# Fitting a minibinder to a hemerythrin domain

The surface covered by this binder was mostly helical: a patch of histidines, leucines and a tryptophan, bordered by arginines and by loops at both ends of the chain. It belonged to a hemerythrin domain-containing protein from Chitinophagaceae. All structures here were modeled, so every effect on binding is a prediction rather than a measurement.

Target sequence: MALKRSPQLQPFSREHHEGLLLAWKIRRGLASGIALPRIADYVLWYWNRALEDHFRREEAAFHPALPGAPGLQRMQEEHEEIEGLLQVLAQIPDEALLEEIAAKVHDHIRFEERELFPWIEEALGTERLDALQVLIEGKKENAGPGWADEFWR

Starting binder, 89 residues: MIEEIEEYLDDQDTDKLSEIVDKLDEEELKEVLDYVEEKLERYMKENEYAAEEYKMVQEFKSNGGESVPEIREFLKFILEQLADIILIQ

Predicted complex (target, then binder):
């Protein structure tokens, strides 16, 4: 029987799936010798469009529900670390920085999927997870233009 | 070999998936790639999240001439993505 993510957390896990794609696209661009500003522009576009909102929703949903949990402290620290790297990236595209961002995003998502989310599922249970559903799903708005420069292809 | 990969996918054991891919020869790697393509094609009928990965596999196979290390690196990535797709079905 395949493991399944609790339905209430699936919106976050779907977004994690896209974040893993981001990490791979960065590495693919670097391996292909793509100009660093093109890769950086995509990463920053993705941050502004999706990843920042994802981080804020996780923080808003989980910190009040599980105050002081060590796993949430690690989540917060990793969010802040990634945001700091993105602030540097916005000023100067750099190969080592892009490699670090890809690794940090990947490892952070794996931490959440392998360790944090299973713990949250057990700690909260179905009823308390249901209560977080609006925060986890967030607002659905028609997205702006997509991304045209598919340098990872 | 495919049964073992299916078990690790269902268990979300991406470390074991990576380990098995490291041991496969070129023909076995291509066999797994074909398996992944077939699974992704089936999942595409159920949700949009498999569509990008399916396209990636098709493009990877159409490019031809990839070295064994390149095939191995792609398979580690795509098996991890397939595990995620299974998790969120």

The binder presented its last helix, helix 5, to this patch, with helix 4 alongside and the junction of helices 1 and 2 near the target's L3 and R114. Each candidate was made from the reference, the best design up to that point, and compared with it.

## 1. E52Q and D84I

With E52Q and D84I, the binder was predicted to bind better. In helix 5, D84 had formed a salt bridge with target R110, whereas isoleucine packed against target H16, H17 and L20. In helix 4, Q52 gave up the glutamate's packing on target L21 and its salt bridge to R153, keeping only glancing contacts. Burying a hydrophobic side chain plausibly outweighed the lost ion pairs, although neither change was tested alone. This candidate became the reference.

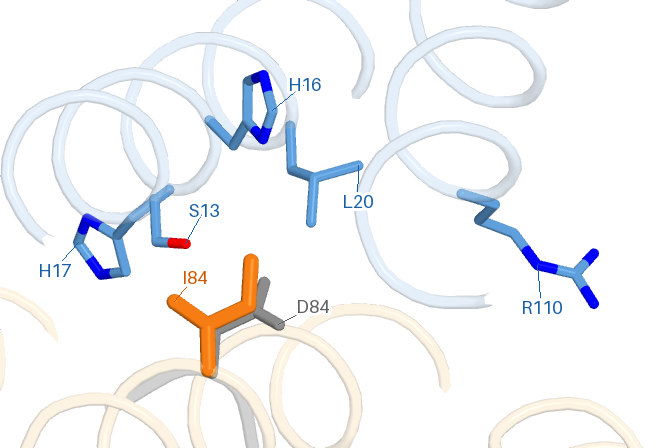
D84I near target S13, H16, H17, L20 and R110, with the old side chain gray, the new one orange and target residues blue. The close-ups each come from a single predicted structure, whose polar contacts are dashed; a bond that most other predictions lack is treated as absent in the text.

## 2. N47S and M56N

Predicted affinity was about the same after N47S and M56N. Loop position 47 made no lasting contact with either side chain. In helix 4, M56 had rested on target L21, while the shorter, polar asparagine only grazed R153. Binder E70 gained a salt bridge to target R28, which may have offset the loss. The reference stayed.

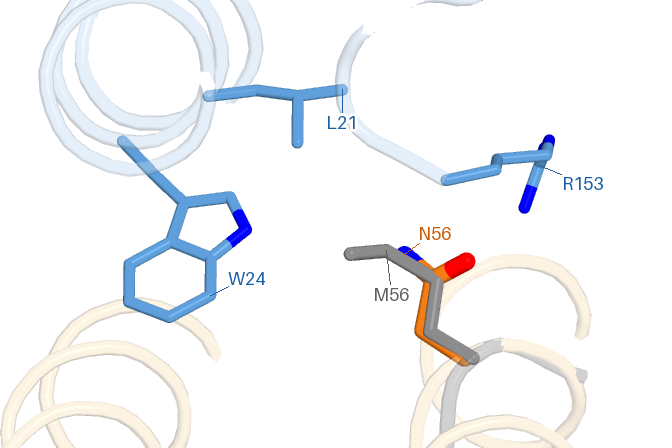
M56N with target L21, W24 and R153.

## 3. T14P and M56N

The pairing of T14P with M56N underperformed badly in silico and was dropped. Near the start of helix 2, T14 had hydrogen-bonded to target R110; proline, lacking the hydroxyl, leaned on R114 instead. Binder D10 and Q12 lost their hold on the target's N-terminal loop, and N56 again hardly reached the target. Since M56N had been tolerated in candidate 2, suspicion fell on the proline or the combination.

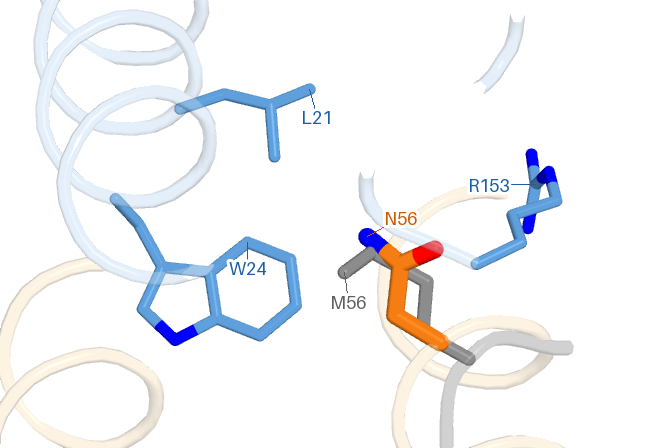
M56N beside target L21, W24 and R153.

## 4. E53N and L87Q

E53N with L87Q left predicted binding essentially unchanged, and neither was kept. In helix 4, N53 preserved the glutamate's hydrogen bond to target H17. Near the binder's C-terminus, L87 had packed along target L3, K4 and R5. Glutamine packed only on R5, but added a hydrogen bond to it and retained the backbone-to-backbone one, perhaps a fair exchange.

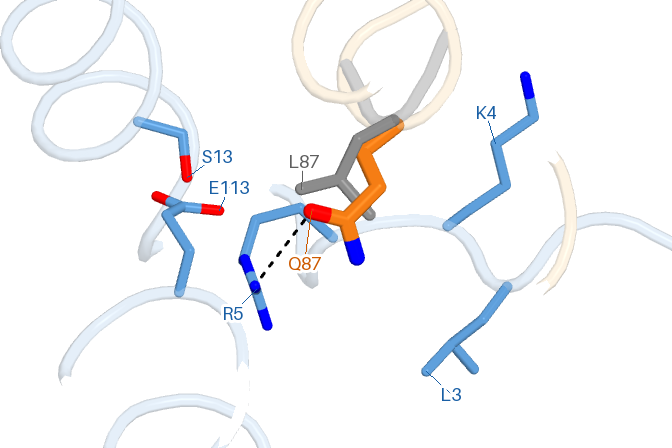
L87Q with target L3, K4, R5, S13 and E113.

## 5. M56Q and F77R

By the model, a binder carrying M56Q and F77R was less likely to bind. In helix 5, F77 had covered target L21 and W24; arginine kept only W24, and Q56 lost the methionine's contact with L21. The binder also adopted a different pose. Replacing both hydrophobic partners of L21 with polar residues probably unsettled this end of the interface, and the candidate was set aside.

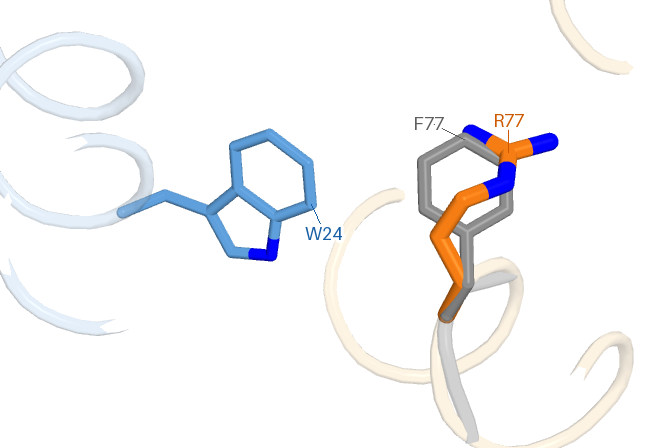
F77R at target W24, with the old binder laid onto the new pose.

## 6. T14P and E41K

Combining T14P with E41K was expected to hurt, so the reference stood. Position 41, in helix 3, had no stable target contact with either charge. P14 again forfeited the hydrogen bond to target R110 and scarcely met R114. Farther away, binder I84 slipped off target L20, and I86 lost its backbone hydrogen bond to K4, suggesting a disturbance that reached helix 5.

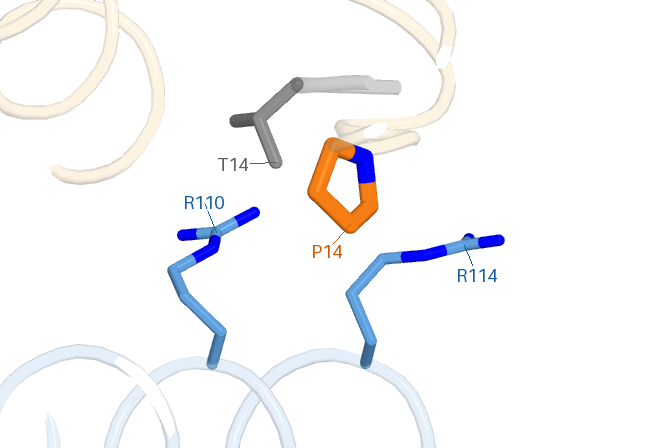
T14P with target R110 and R114.

## 7. E73M and F77L

E73M and F77L together performed much like the reference in silico and were not adopted. In helix 5, E73 had only brushed target W24, while methionine packed on R27. L77 kept the phenylalanine's partners, target L21 and W24, and added L20, so an aromatic ring did not appear essential. These gains may have been balanced by binder D10 releasing the target's N-terminal loop and D13 losing its salt bridge to R114.

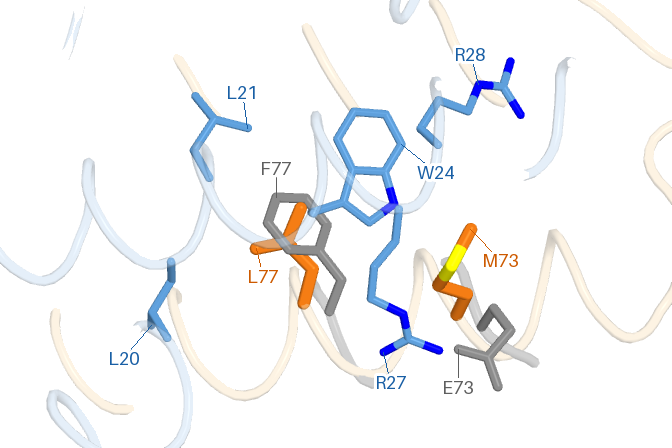
F77L and E73M among target L20, L21, W24, R27 and R28.

## 8. F77I and I88Q

Predicted affinity fell sharply with F77I and I88Q, which were discarded. The model could not place this binder reliably, leaving no new contacts to interpret. In the reference, F77 had lain on target L21 and W24, and I88 on target Q10 and R14. A β-branched residue might have fitted poorly at 77, or glutamine might have weakened the packing at 88; the two could not be separated.

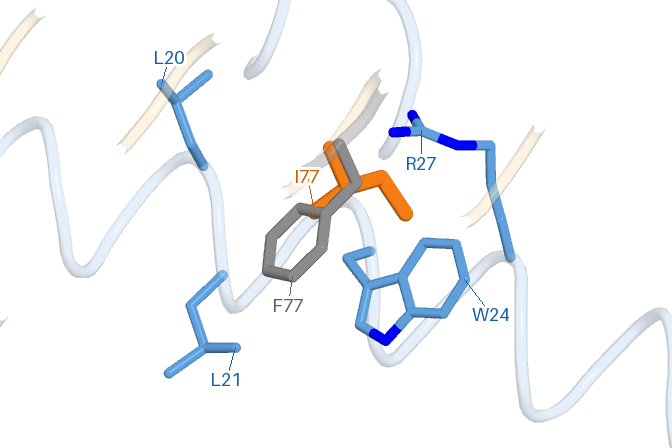
F77I with target L20, L21, W24 and R27, the variant laid onto the earlier design's pose.

## 9. E80L and L87N

The candidate with E80L and L87N was predicted to bind far worse and went no further. In helix 5, E80 had both packed on and hydrogen-bonded to target H106; leucine could only pack. N87 lost target L3 but kept K4 and the backbone bond to R5. As a polar residue at 87 had been tolerated in candidate 4, removing the carboxylate at 80 seemed the likelier cause.

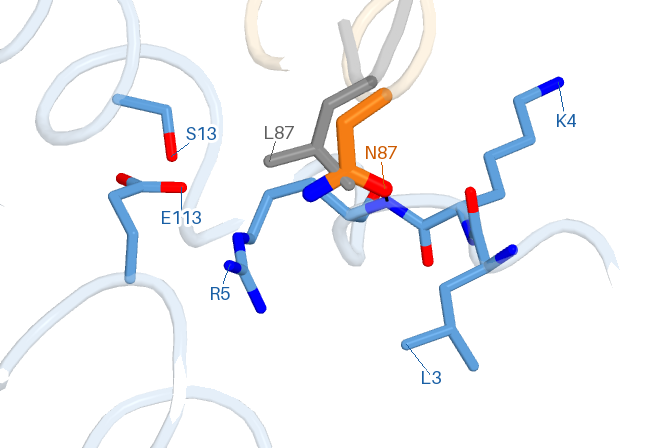
L87N with target L3, K4, R5, S13 and E113.

## 10. I84L and L87F

I84L plus L87F made little difference to predicted affinity, and the reference was retained. L84 stayed on target H16 and H17 but exchanged L20 for E113. F87 reproduced the leucine's contacts with target L3, K4 and R5. Both positions seemed to accept another hydrophobic shape. Elsewhere, binder E66 and E70 gained salt bridges to target R28, while D13 lost its own to R114.

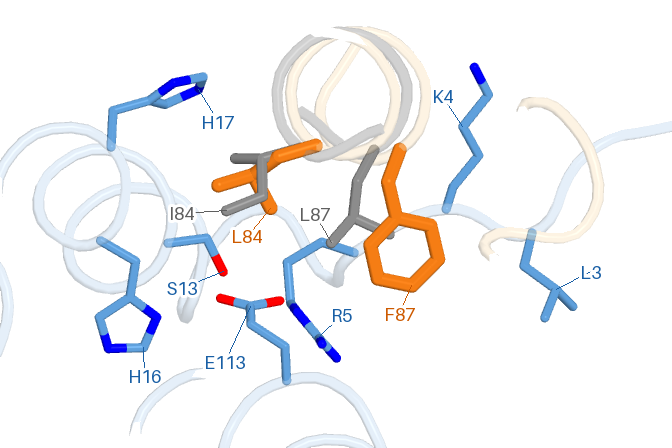
L87F and I84L with target L3, K4, R5, S13, H16, H17 and E113.

## 11. E73A and L87F

E73A alongside L87F underperformed in silico and was rejected. Alanine skimmed target W24 much as the glutamate had, and F87 again matched the leucine's contacts. Binder D13 lost its salt bridge to target R114, but that had also happened in candidates 7 and 10 without a net penalty. The contacts did not explain this result.

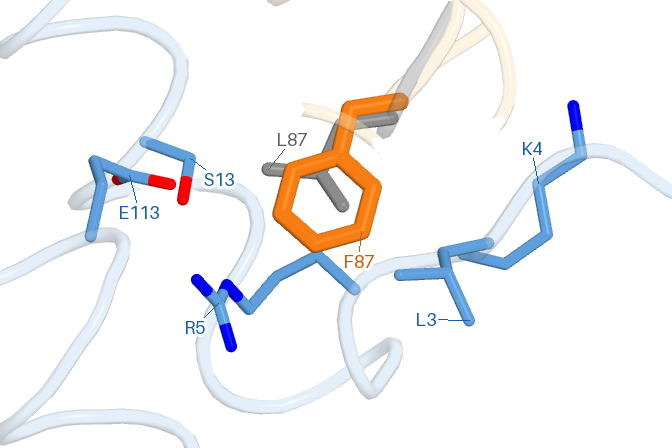
L87F against target L3, K4, R5, S13 and E113.

## 12. T14P and S62A

With T14P and S62A, predicted affinity decreased, and neither change was carried forward. Position 62, in helix 4, stayed clear of the target. P14 traded the hydrogen bond to target R110 for packing on R114, and binder I84 and I86 lost the same contacts as in candidate 6. Proline here had now accompanied a decline with three different partners, pointing to the missing hydroxyl or a constrained backbone.

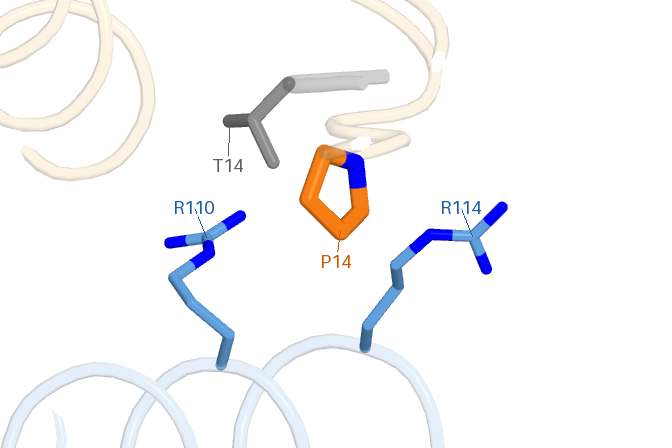
T14P beside target R110 and R114.

## 13. D15N and E80R

D15N and E80R made the binder much less likely to bind, by the model, and were abandoned. No trustworthy pose emerged. In the reference, D15 of helix 2 had only grazed target R114, and E80 had hydrogen-bonded to H106. Both changes made the binder more positive opposite the target's arginines, so repulsion was a reasonable inference.

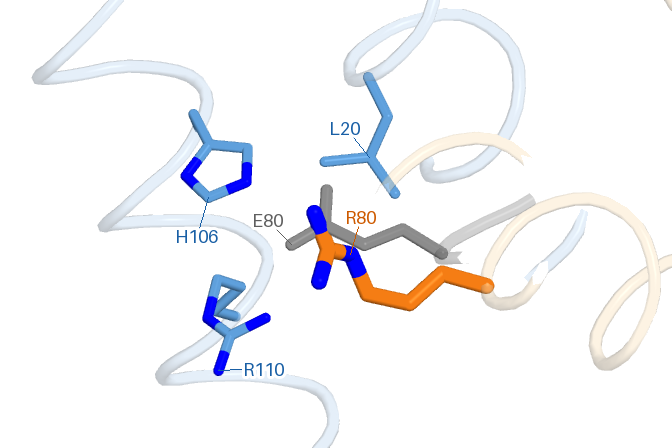
E80R with target L20, H106 and R110.

## 14. Q81H and L87I

Q81H with L87I was expected to hurt considerably, and the reference held. In helix 5, Q81 had packed on target H17 and hydrogen-bonded to both its side chain and its backbone. Histidine lost the backbone bond but extended its packing to target L20 and L21. I87 lost target L3, as the tolerated glutamine had. A rigid ring at 81 or β-branching at 87 may have strained the fit, but the contacts alone did not account for so large a drop.

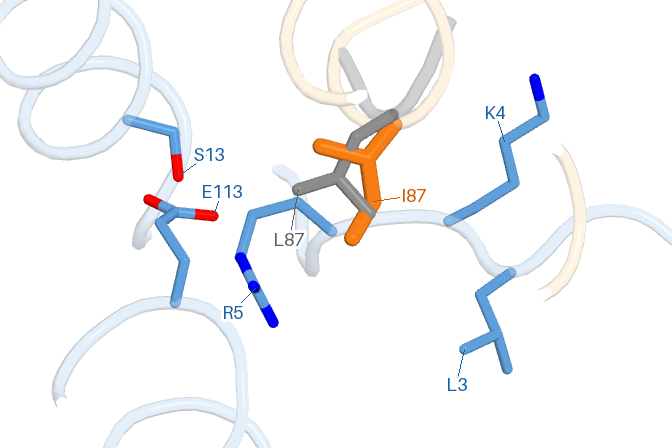
L87I with target L3, K4, R5, S13 and E113.

## 15. E53R and E80K

A large decrease in predicted affinity followed E53R and E80K, so both were left behind. R53 hydrogen-bonded to the backbone of target H17 and formed a salt bridge with E18, while K80 preserved the glutamate's contacts with H106. Binder D10 and Q12, however, came off the target's N-terminal loop. Lysine put a positive charge near target R110, and this was another decline in a candidate lacking the acid at 80.

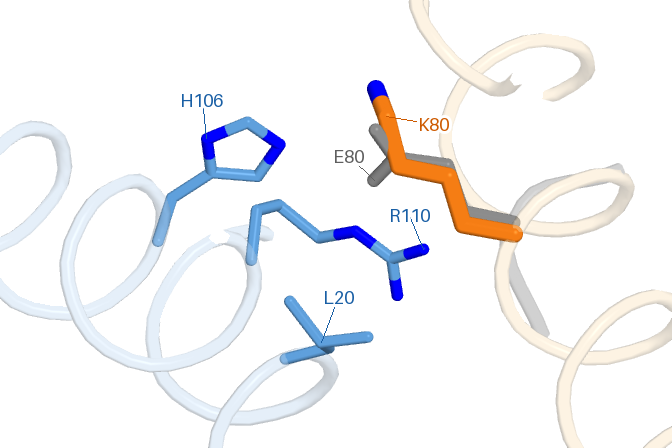
E80K with target L20, H106 and R110.

## 16. D11K and E53A

D11K and E53A were predicted neither to help nor to hurt appreciably, and were not kept. In helix 1, position 11 hardly touched target L3 with either charge. Alanine at 53 gave up both the packing and the hydrogen bond with target H17, while binder I85 picked up packing on that histidine. The glutamate at 53 therefore looked dispensable.

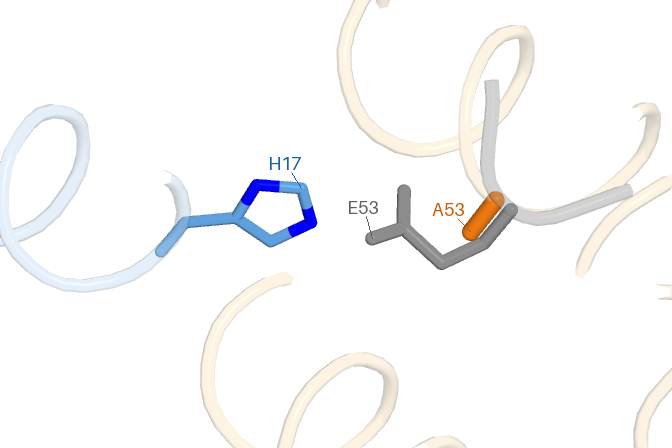
E53A opposite target H17.

## 17. Q12Y and Y49E

The model put Q12Y with Y49E roughly level with the reference, which stayed in place. At loop position 12, tyrosine left target L3 to pack on E113 and R114, keeping the backbone hydrogen bond to R114. In helix 4, E49 packed on target R14 and H17 as the tyrosine had. Neither site appeared to demand its original side chain.

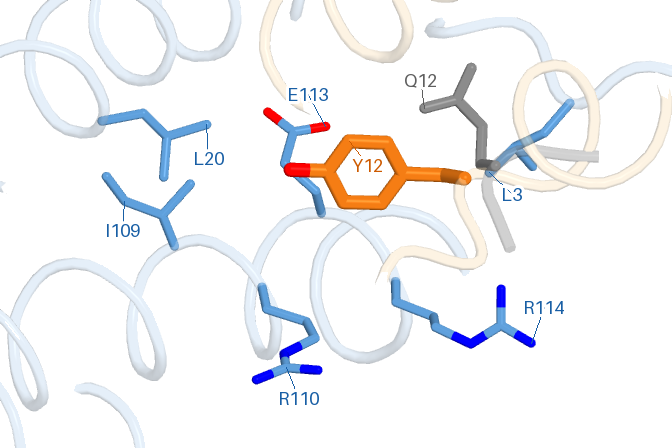
Q12Y with target L3, L20, I109, R110, E113 and R114.

## 18. S18D and Q81M

S18D with Q81M outperformed the reference in silico and replaced it. In helix 2, S18 had made no lasting contact, whereas aspartate formed a salt bridge with target R110. M81 surrendered the glutamine's hydrogen bonds to target H17 but packed across H17, L20 and L21. Histidine had reached the same residues in candidate 14, so if position 81 contributed, methionine's flexible, nonpolar chain probably mattered more than reach. The credit could not be divided between the two changes.

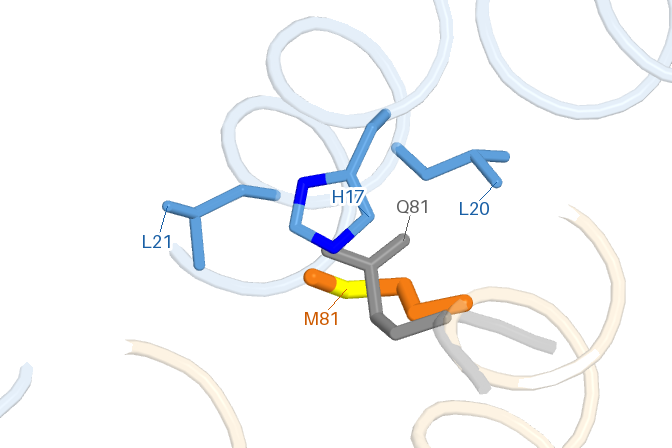
Q81M with target H17, L20 and L21.

## What the target wants from a binder

The best design was candidate 18, carrying S18D, E52Q, Q81M and D84I. It had a confidently modeled interface and was predicted to bind far better than the starting binder.

Final sequence: MIEEIEEYLDDQDTDKLDEIVDKLDEEELKEVLDYVEEKLERYMKENEYAAQEYKMVQEFKSNGGESVPEIREFLKFILEMLAIIILIQ

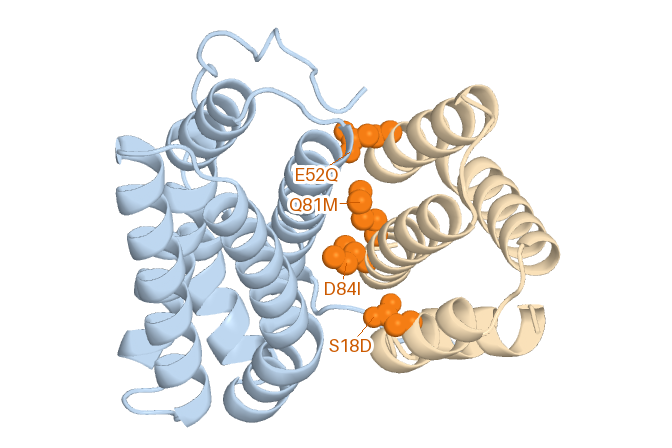
The final complex, with the target pale blue, the binder pale orange and side chains that differ from the start as orange spheres.

The predictions favored a hydrophobic face on helix 5: binder I84 and M81 over target H16, H17, L20 and L21, then F77 and F74 against W24. Leucine was tolerated at 77 and 84. At the binder's C-terminus, I88 packed on target Q10 and R14, and position 87 paired its backbone with target R5, though its side-chain preference remained unclear.

Around this core, the predictions favored acids and hydrogen-bonding groups facing target H106, R110 and R114, supplied by binder D13, T14, D15, D18 and E80. Positions 12, 49 and 53 seemed more permissive.

They argued against proline at 14, replacing the glutamate at 80, and making 56 and 77 polar together. The pairs F77I with I88Q, Q81H with L87I, and E73A with L87F were also disfavored. Because every change was tested with a partner, each single-position preference remained an inference.